# Minibinder substitutions against a putative secreted protein from Propionibacteriaceae

Target sequence: MPTRITLGDVASDAPVMSLGLAADGTAAAPPKDQPKTVGWYNLGPRPGSDKGKVVLTAHTYHRGGALGNALNSEQGLRLGDVIRLTDASGRTLCYRHTRTAKVMVKDYDPKSTVLYDDHGAPMLAVVICWDYERSTKFWASRIIFYAEPLA

Starting binder: MLSREEERYERERLFRRAESIRRYLSQRRDGRDDGLSDARLSRLRRYVRLFLDSPDGDISPDVYREIRQLFEEFQRYMINRGFRSMSDYDDR

The predicted pose of the binder on its target:
Amino acid sequence: MPTRITLGDVASDAPVMSLGLAADGTAAAPPKDQPKTVGWYNLGPRPGSDKGKVVLTAHTYHRGGALGNALNSEQGLRLGDVIRLTDASGRTLCYRHTRTAKVMVKDYDPKSTVLYDDHGAPMLAVVICWDYERSTKFWASRIIFYAEPLA
Amino acid sequence: MLSREEERYERERLFRRAESIRRYLSQRRDGRDDGLSDARLSRLRRYVRLFLDSPDGDISPDVYREIRQLFEEFQRYMINRGFRSMSDYDDR
Repeated sequence: MPTRITLGDVASDAPVMSLGLAADGTAAAPPKDQPKTVGWYNLGPRPGSDKGKVVLTAHTYHRGGALGNALNSEQGLRLGDVIRLTDASGRTLCYRHTRTAKVMVKDYDPKSTVLYDDHGAPMLAVVICWDYERSTKFWASRIIFYAEPLA
Repeated sequence: MLSREEERYERERLFRRAESIRRYLSQRRDGRDDGLSDARLSRLRRYVRLFLDSPDGDISPDVYREIRQLFEEFQRYMINRGFRSMSDYDDR
């Protein structure tokens, strides 16, 4: 169970919450007033699993200041940066950031494994909201930062 | 090959999946537009009850496999809603 995360130079030992589903059945997110907290999706693969994508979430604020804003900034997460997860006992697991993707919400295929994948190669995926549309108050895309396990 | 730690996690995750389904179904209203047929709802309710009410070892391997598959399929349906409905903080 991860409790802390370091994301390259963007965040050091940021808190991680273990989150399942919200009451309405959708994936839970960290509290909206915790802009630096990461959510770990605890109904998918765990960190250290030999298959599937470990999914982490972070908030993006339209006026800036949240972890998601920092991750996708010019001084954000860079290819080759290390992502380190730490559990309550101090055990660590490291991943290397290898690829970034943008997925438009309108184009999301619920059968794809772009984010949720129980069975594929072991990976970590950090997802944030992006492309805020002020008129509709809608985040039109997601940015996914992929990382692969470091042996 | 699964480690002992991985096997424990998989059992714990299956339990969390069952509890998530039970919670969703307890709040669900008739006519909700979530794409779930009456047959699928009945099957979900039956297997969630069976899994949560049975000690380890009381479920045949074939039924256990059906439970794992059904809960995974339902879980995938539910998490895709989170992808589409991720909220924003427009005033912060």

All structures and binding effects described here were computed by a prediction model, not measured in the laboratory.

## Helix 3 and the C-terminal tail

The first mutant combined E72->Q in helix 3 with Y89->F in the tail, and predicted binding was greatly reduced. Binder E72 had hydrogen-bonded to target H119 while lying near the like-charged D118; glutamine bonded to D118 instead. The ring at binder position 89 moved from target H59 and Y61 to T57. Binder R76 and N80 also lost hydrogen bonds, so the disturbance spread beyond the substituted sites. The starting design remained the running best.

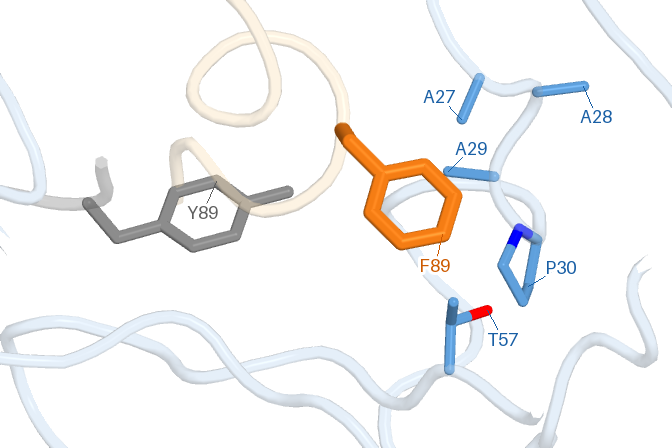
Y89->F near target A27, A28, A29, P30 and T57, with the old side chain gray (overlaid on the new pose), the new one orange and target residues blue. Here and below, any dashes link polar atoms that lie close in one sampled model; the description keeps to bonds found in a majority of the models.

With Y89->F alone, predicted binding was reduced, and the substitution was dropped. The ring again left target H59 and Y61, this time for A29, suggesting that the tyrosine hydroxyl helped position the tail. Since the double mutant fared worse, E72->Q probably added a cost of its own there.

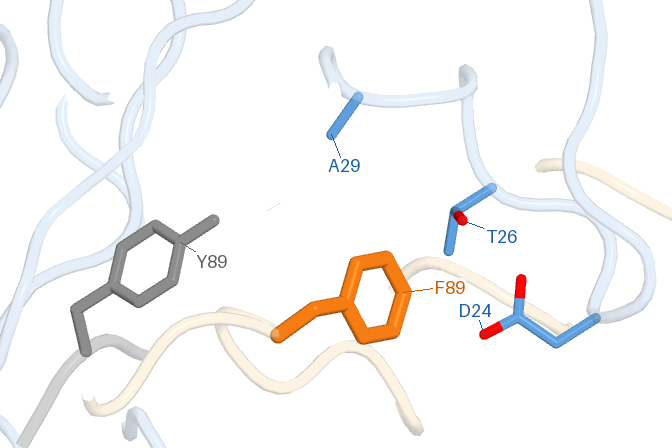
Y89->F near target D24, T26 and A29, with the old binder overlaid on the new pose.

D88->L, also in the tail, left predicted binding essentially unchanged. The aspartate had only grazed target K32, F138, W139 and their neighbors, and leucine found no lasting partner. A hydrophobic side chain apparently offered little without a surface to cover, so D88 stayed.

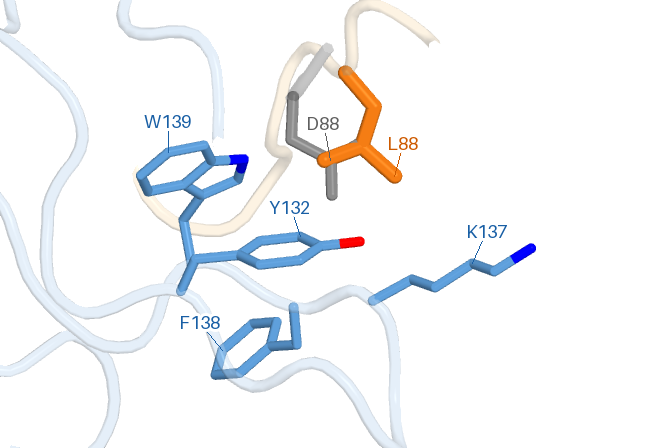
D88->L near target Y132, K137, F138 and W139.

The next mutant paired M86->G with D91->S in the tail, and predicted binding was improved. Binder M86 had lain against target V127, C129 and R142; glycine gave up that packing but bonded to R142 through its backbone, while binder F83 lost such a bond. Binder D91 had hardly reached the target, whereas serine hydrogen-bonded to target H59 and the T60 backbone and nestled against C129 and W139. Binder D88 gained a salt bridge to target R142, and binder Y89 settled against target A27 and T57.

A flexible glycine and a small polar serine may have let the tail lie closer, though neither was tested alone. This mutant became the running best.

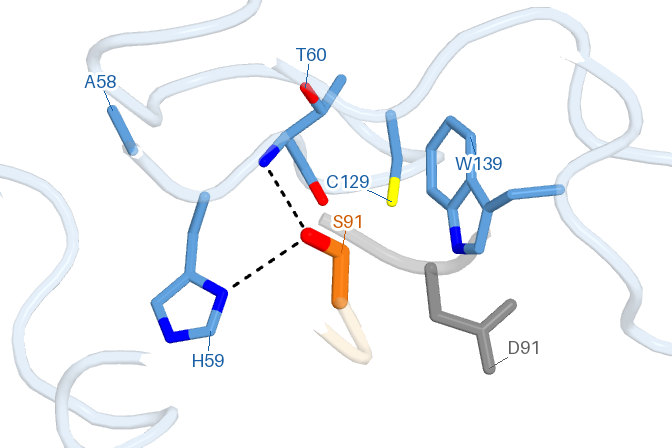
D91->S near target A58, H59, T60, C129 and W139, with the old binder overlaid on the new pose.

## The N-terminal end of helix 1

Predicted binding was reduced by E5->L. The binder's glutamate had rested against target R46, which leucine scarcely reached, and binder R17 lost its packing with target L43. An acidic side chain probably suited this arginine-bearing patch better than a hydrocarbon, and E5 was retained.

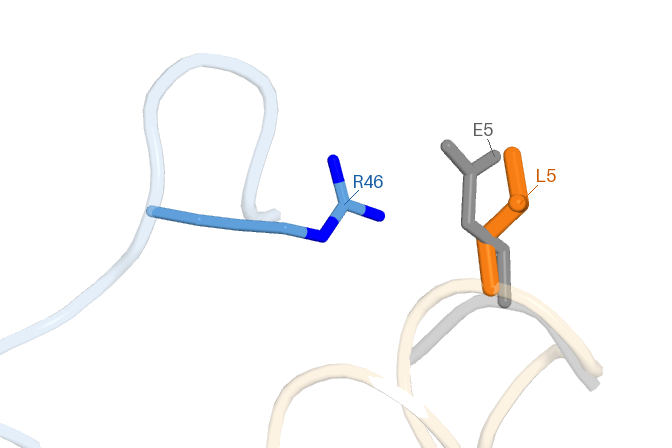
E5->L beside target R46.

## Helix 3 and the tail along the target's loops

The charge reversal R76->E in helix 3 sharply reduced predicted binding. The binder's arginine had hydrogen-bonded to the backbone of target S112 and Y116, while glutamate held no stable contact. A carboxylate cannot donate to backbone carbonyls, and the nearby target D117 and D118 may also have repelled it. Binder Y89 lost its hydrogen bond to target Y116 as well. The running best kept R76.

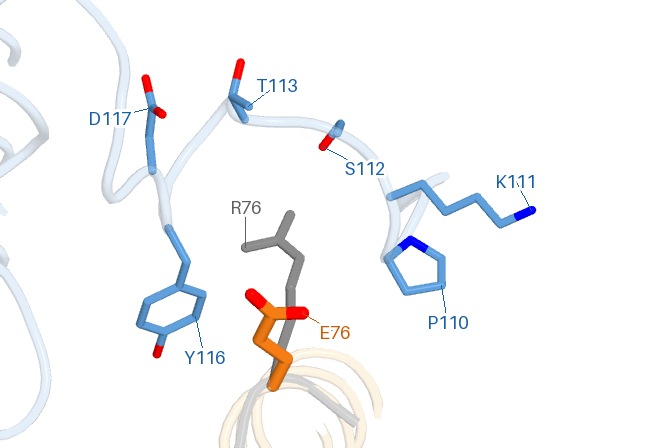
R76->E near target P110, K111, S112, T113, Y116 and D117.

After S87->T in the tail, predicted binding was about the same. Serine and threonine both merely brushed target T26, so the added methyl group seemed to have little to do. Binder R92 gained contact with target K32 without evident benefit, and the substitution was not carried forward.

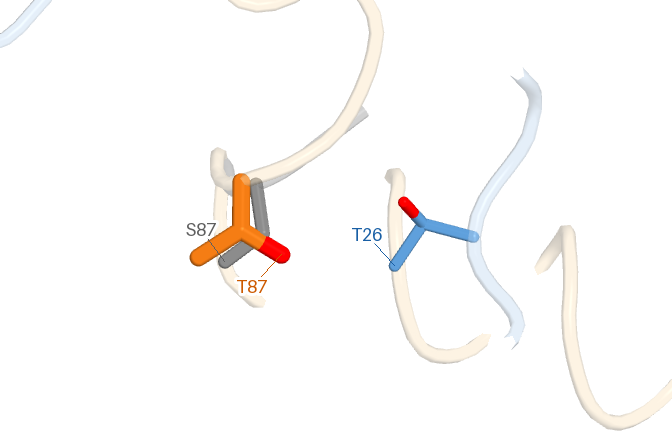
S87->T beside target T26.

Combining R32->S, in the loop after helix 1, with S91->F greatly reduced predicted binding. Binder R32 had only skimmed target A23 and D24, and serine made no lasting contact. Phenylalanine lost the hold of binder S91 on target H59, T60, C129 and W139, and binder G86 and D88 let go of target R142. A ring too bulky for the serine's niche was the likelier cause, although the pairing left this unproven. Both substitutions were discarded.

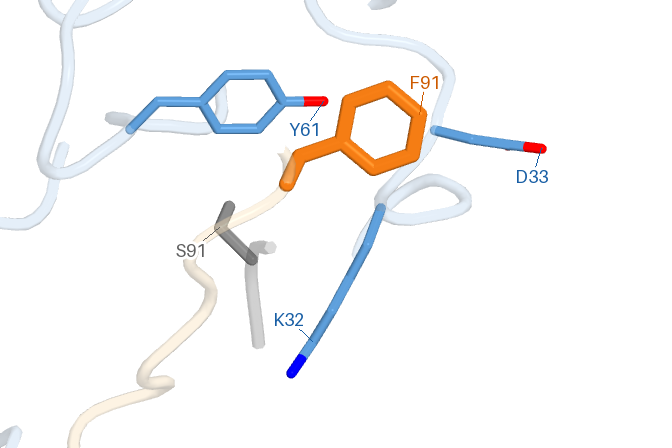
S91->F near target K32, D33 and Y61, with the old binder overlaid on the new pose.

F83->N, at the end of helix 3, together with S91->G also left predicted binding greatly reduced. Binder F83 had been seated among target V103, Y108, L115 and R142, whereas the small, polar asparagine only just reached R142. Glycine stayed loosely near target H59 and T60 without the serine's hydrogen bonds, and the tail again released target R142. Either substitution could have been responsible, and neither was kept.

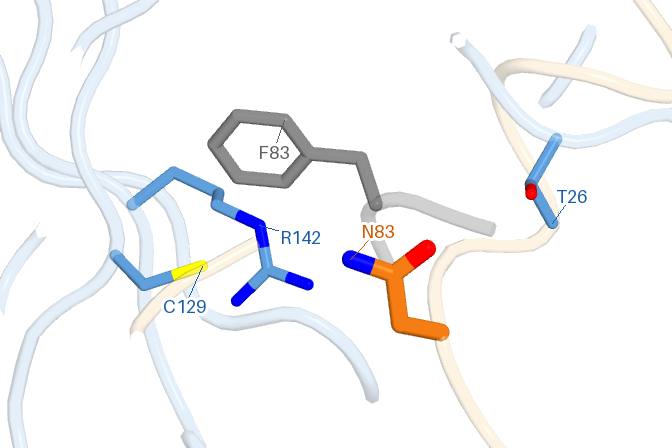
F83->N near target T26, C129 and R142, with the old binder overlaid on the new pose.

For F83->Y with R92->M, at the tip of the tail, predicted binding was reduced. Tyrosine kept contact with target Y108, L115 and R142 but lost V103, perhaps because its hydroxyl fitted poorly at the nonpolar end of the pocket. Methionine preserved the arginine's contact with target Y61 and backbone bond to H62, and added K32. The two effects could not be separated, and the running best stood.

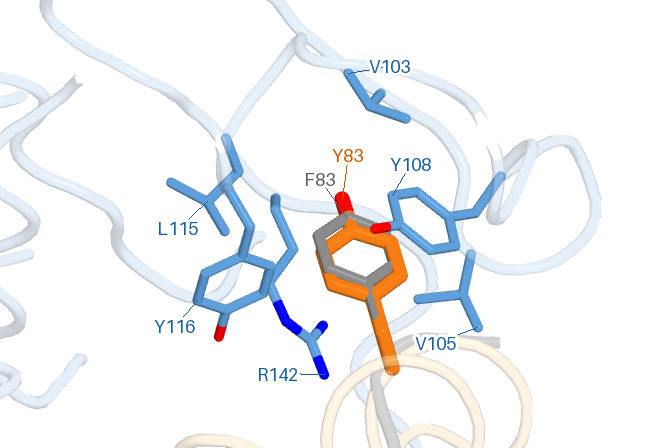
F83->Y near target V103, V105, Y108, L115, Y116 and R142.

## Helix 1 beside target A23 to G25

Q27->Y improved predicted binding. The binder's glutamine had made only glancing contact with target A23, while tyrosine lay against both A23 and D24. Its broad ring presumably covered this exposed loop better than a slim, flexible amide. The mutant became the running best, carrying Y27 alongside G86 and S91.

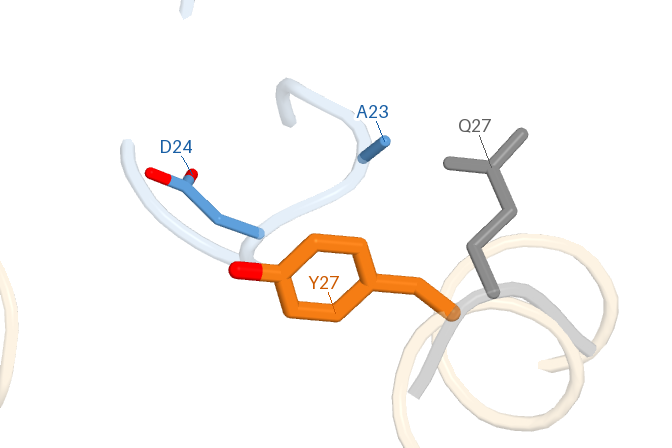
Q27->Y beside target A23 and D24.

One helical turn earlier, Y24->W reduced predicted binding. Binder Y24 had spanned target D24 and G25, but tryptophan held only D24. The larger ring may have matched the loop's shape less well, and new contacts from binder E72 and M78 did not compensate. Y24 was kept.

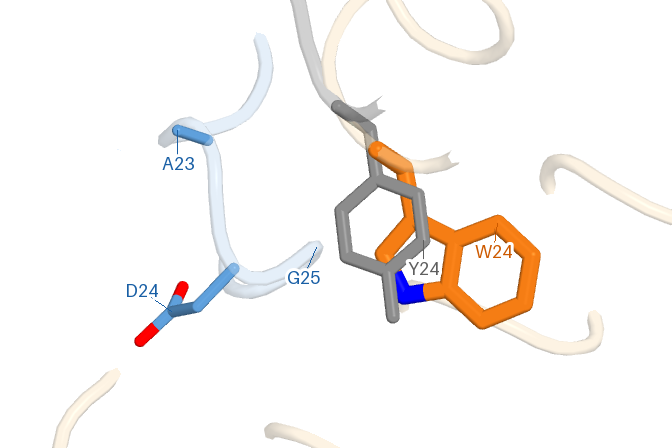
Y24->W near target A23, D24 and G25.

## The end of helix 3 and the adjoining tail

With N80->A, predicted binding was reduced. The binder's asparagine had fitted against target Y108 and P110, hydrogen-bonding to Y108 and the P110 backbone. Alanine retained only the P110 packing, while binder I79 lost target Y41 and binder F83 lost target L115. The amide therefore seemed to help seat this whole turn, and it stayed in the running best.

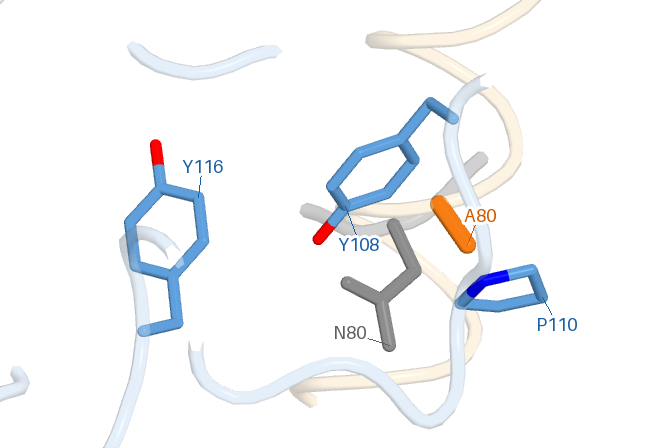
N80->A near target Y108, P110 and Y116.

D88->Y reduced predicted binding and was not adopted. Binder D88 had a backbone hydrogen bond to target R142; tyrosine lost it and lay against target A27 and T57, where binder Y89 had been resting. Y89 lost target A27, binder S91 lost target C129, and binder R92 lost its bond to target H62. The new ring probably crowded its neighbor and disturbed the tail. Leucine had been tolerated here, but before the tail took up this arrangement.

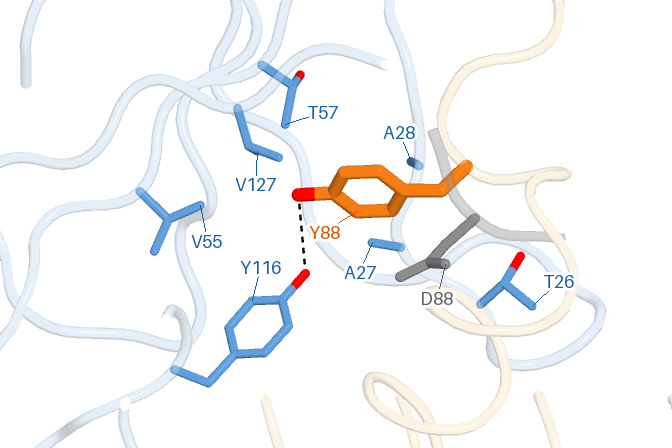
D88->Y near target T26, A27, A28, V55, T57, Y116 and V127.

Predicted binding was greatly reduced by R84->V. The binder's long arginine had lain across target Y108 and P110, whereas valine only grazed T26 and R142. The binder shifted on the target, with binder R17 losing target L43 and binder Y24 losing target D24 and G25. Valine's short reach and weak helix preference may both have contributed. R84 was retained.

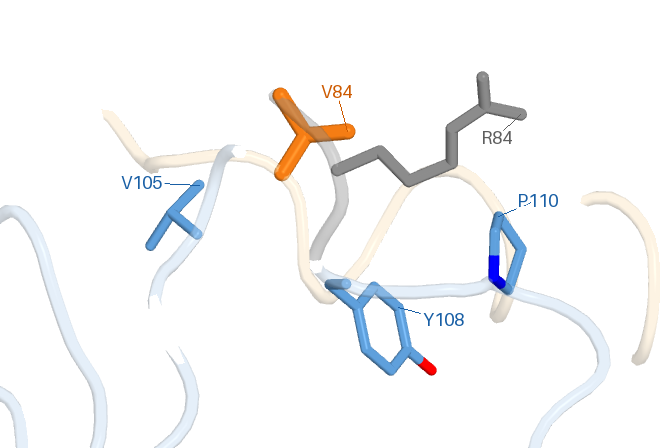
R84->V near target V105, Y108 and P110.

## The resulting complex

The best design overall carried Q27->Y, M86->G and D91->S. Its predicted binding was greatly improved over the start, and its interface was modelled with confidence.

Final binder: MLSREEERYERERLFRRAESIRRYLSYRRDGRDDGLSDARLSRLRRYVRLFLDSPDGDISPDVYREIRQLFEEFQRYMINRGFRSGSDYDSR

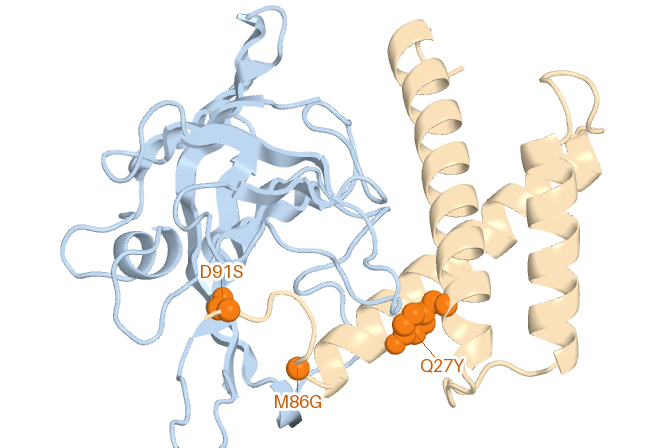
The whole final complex, with the target pale blue, the binder pale orange and side chains that differ from the start as orange spheres.

## What the target wants from a binder

In helix 1, the predictions favored an acidic residue at position 5 beside target R46, and tyrosines at 24 and 27 over target A23 to G25. Binder E6, Y9, R13, R16 and R17 also lined the modelled interface but were never varied.

In helix 3, they favored R76 donating to the target's backbone, with the amide of N80 and the long side chain of R84 against target Y108 and P110. With less certainty, since these were only substituted in pairs, they favored keeping E72 by target H119 and the nonpolar ring of F83 among target V103, Y108 and L115.

In the tail, the favored combination was a flexible G86 by target R142 and a small, hydrogen-bonding S91 by target H59 and T60, with tyrosine at 89. Position 87 tolerated threonine.

The predictions argued against negative charge at binder position 76, short side chains at 80 or 84, leucine at 5, tryptophan at 24 and phenylalanine at 89. They also disfavored a bulky ring at 88 and probably at 91, where the tail appeared to need a close fit more than extra bulk.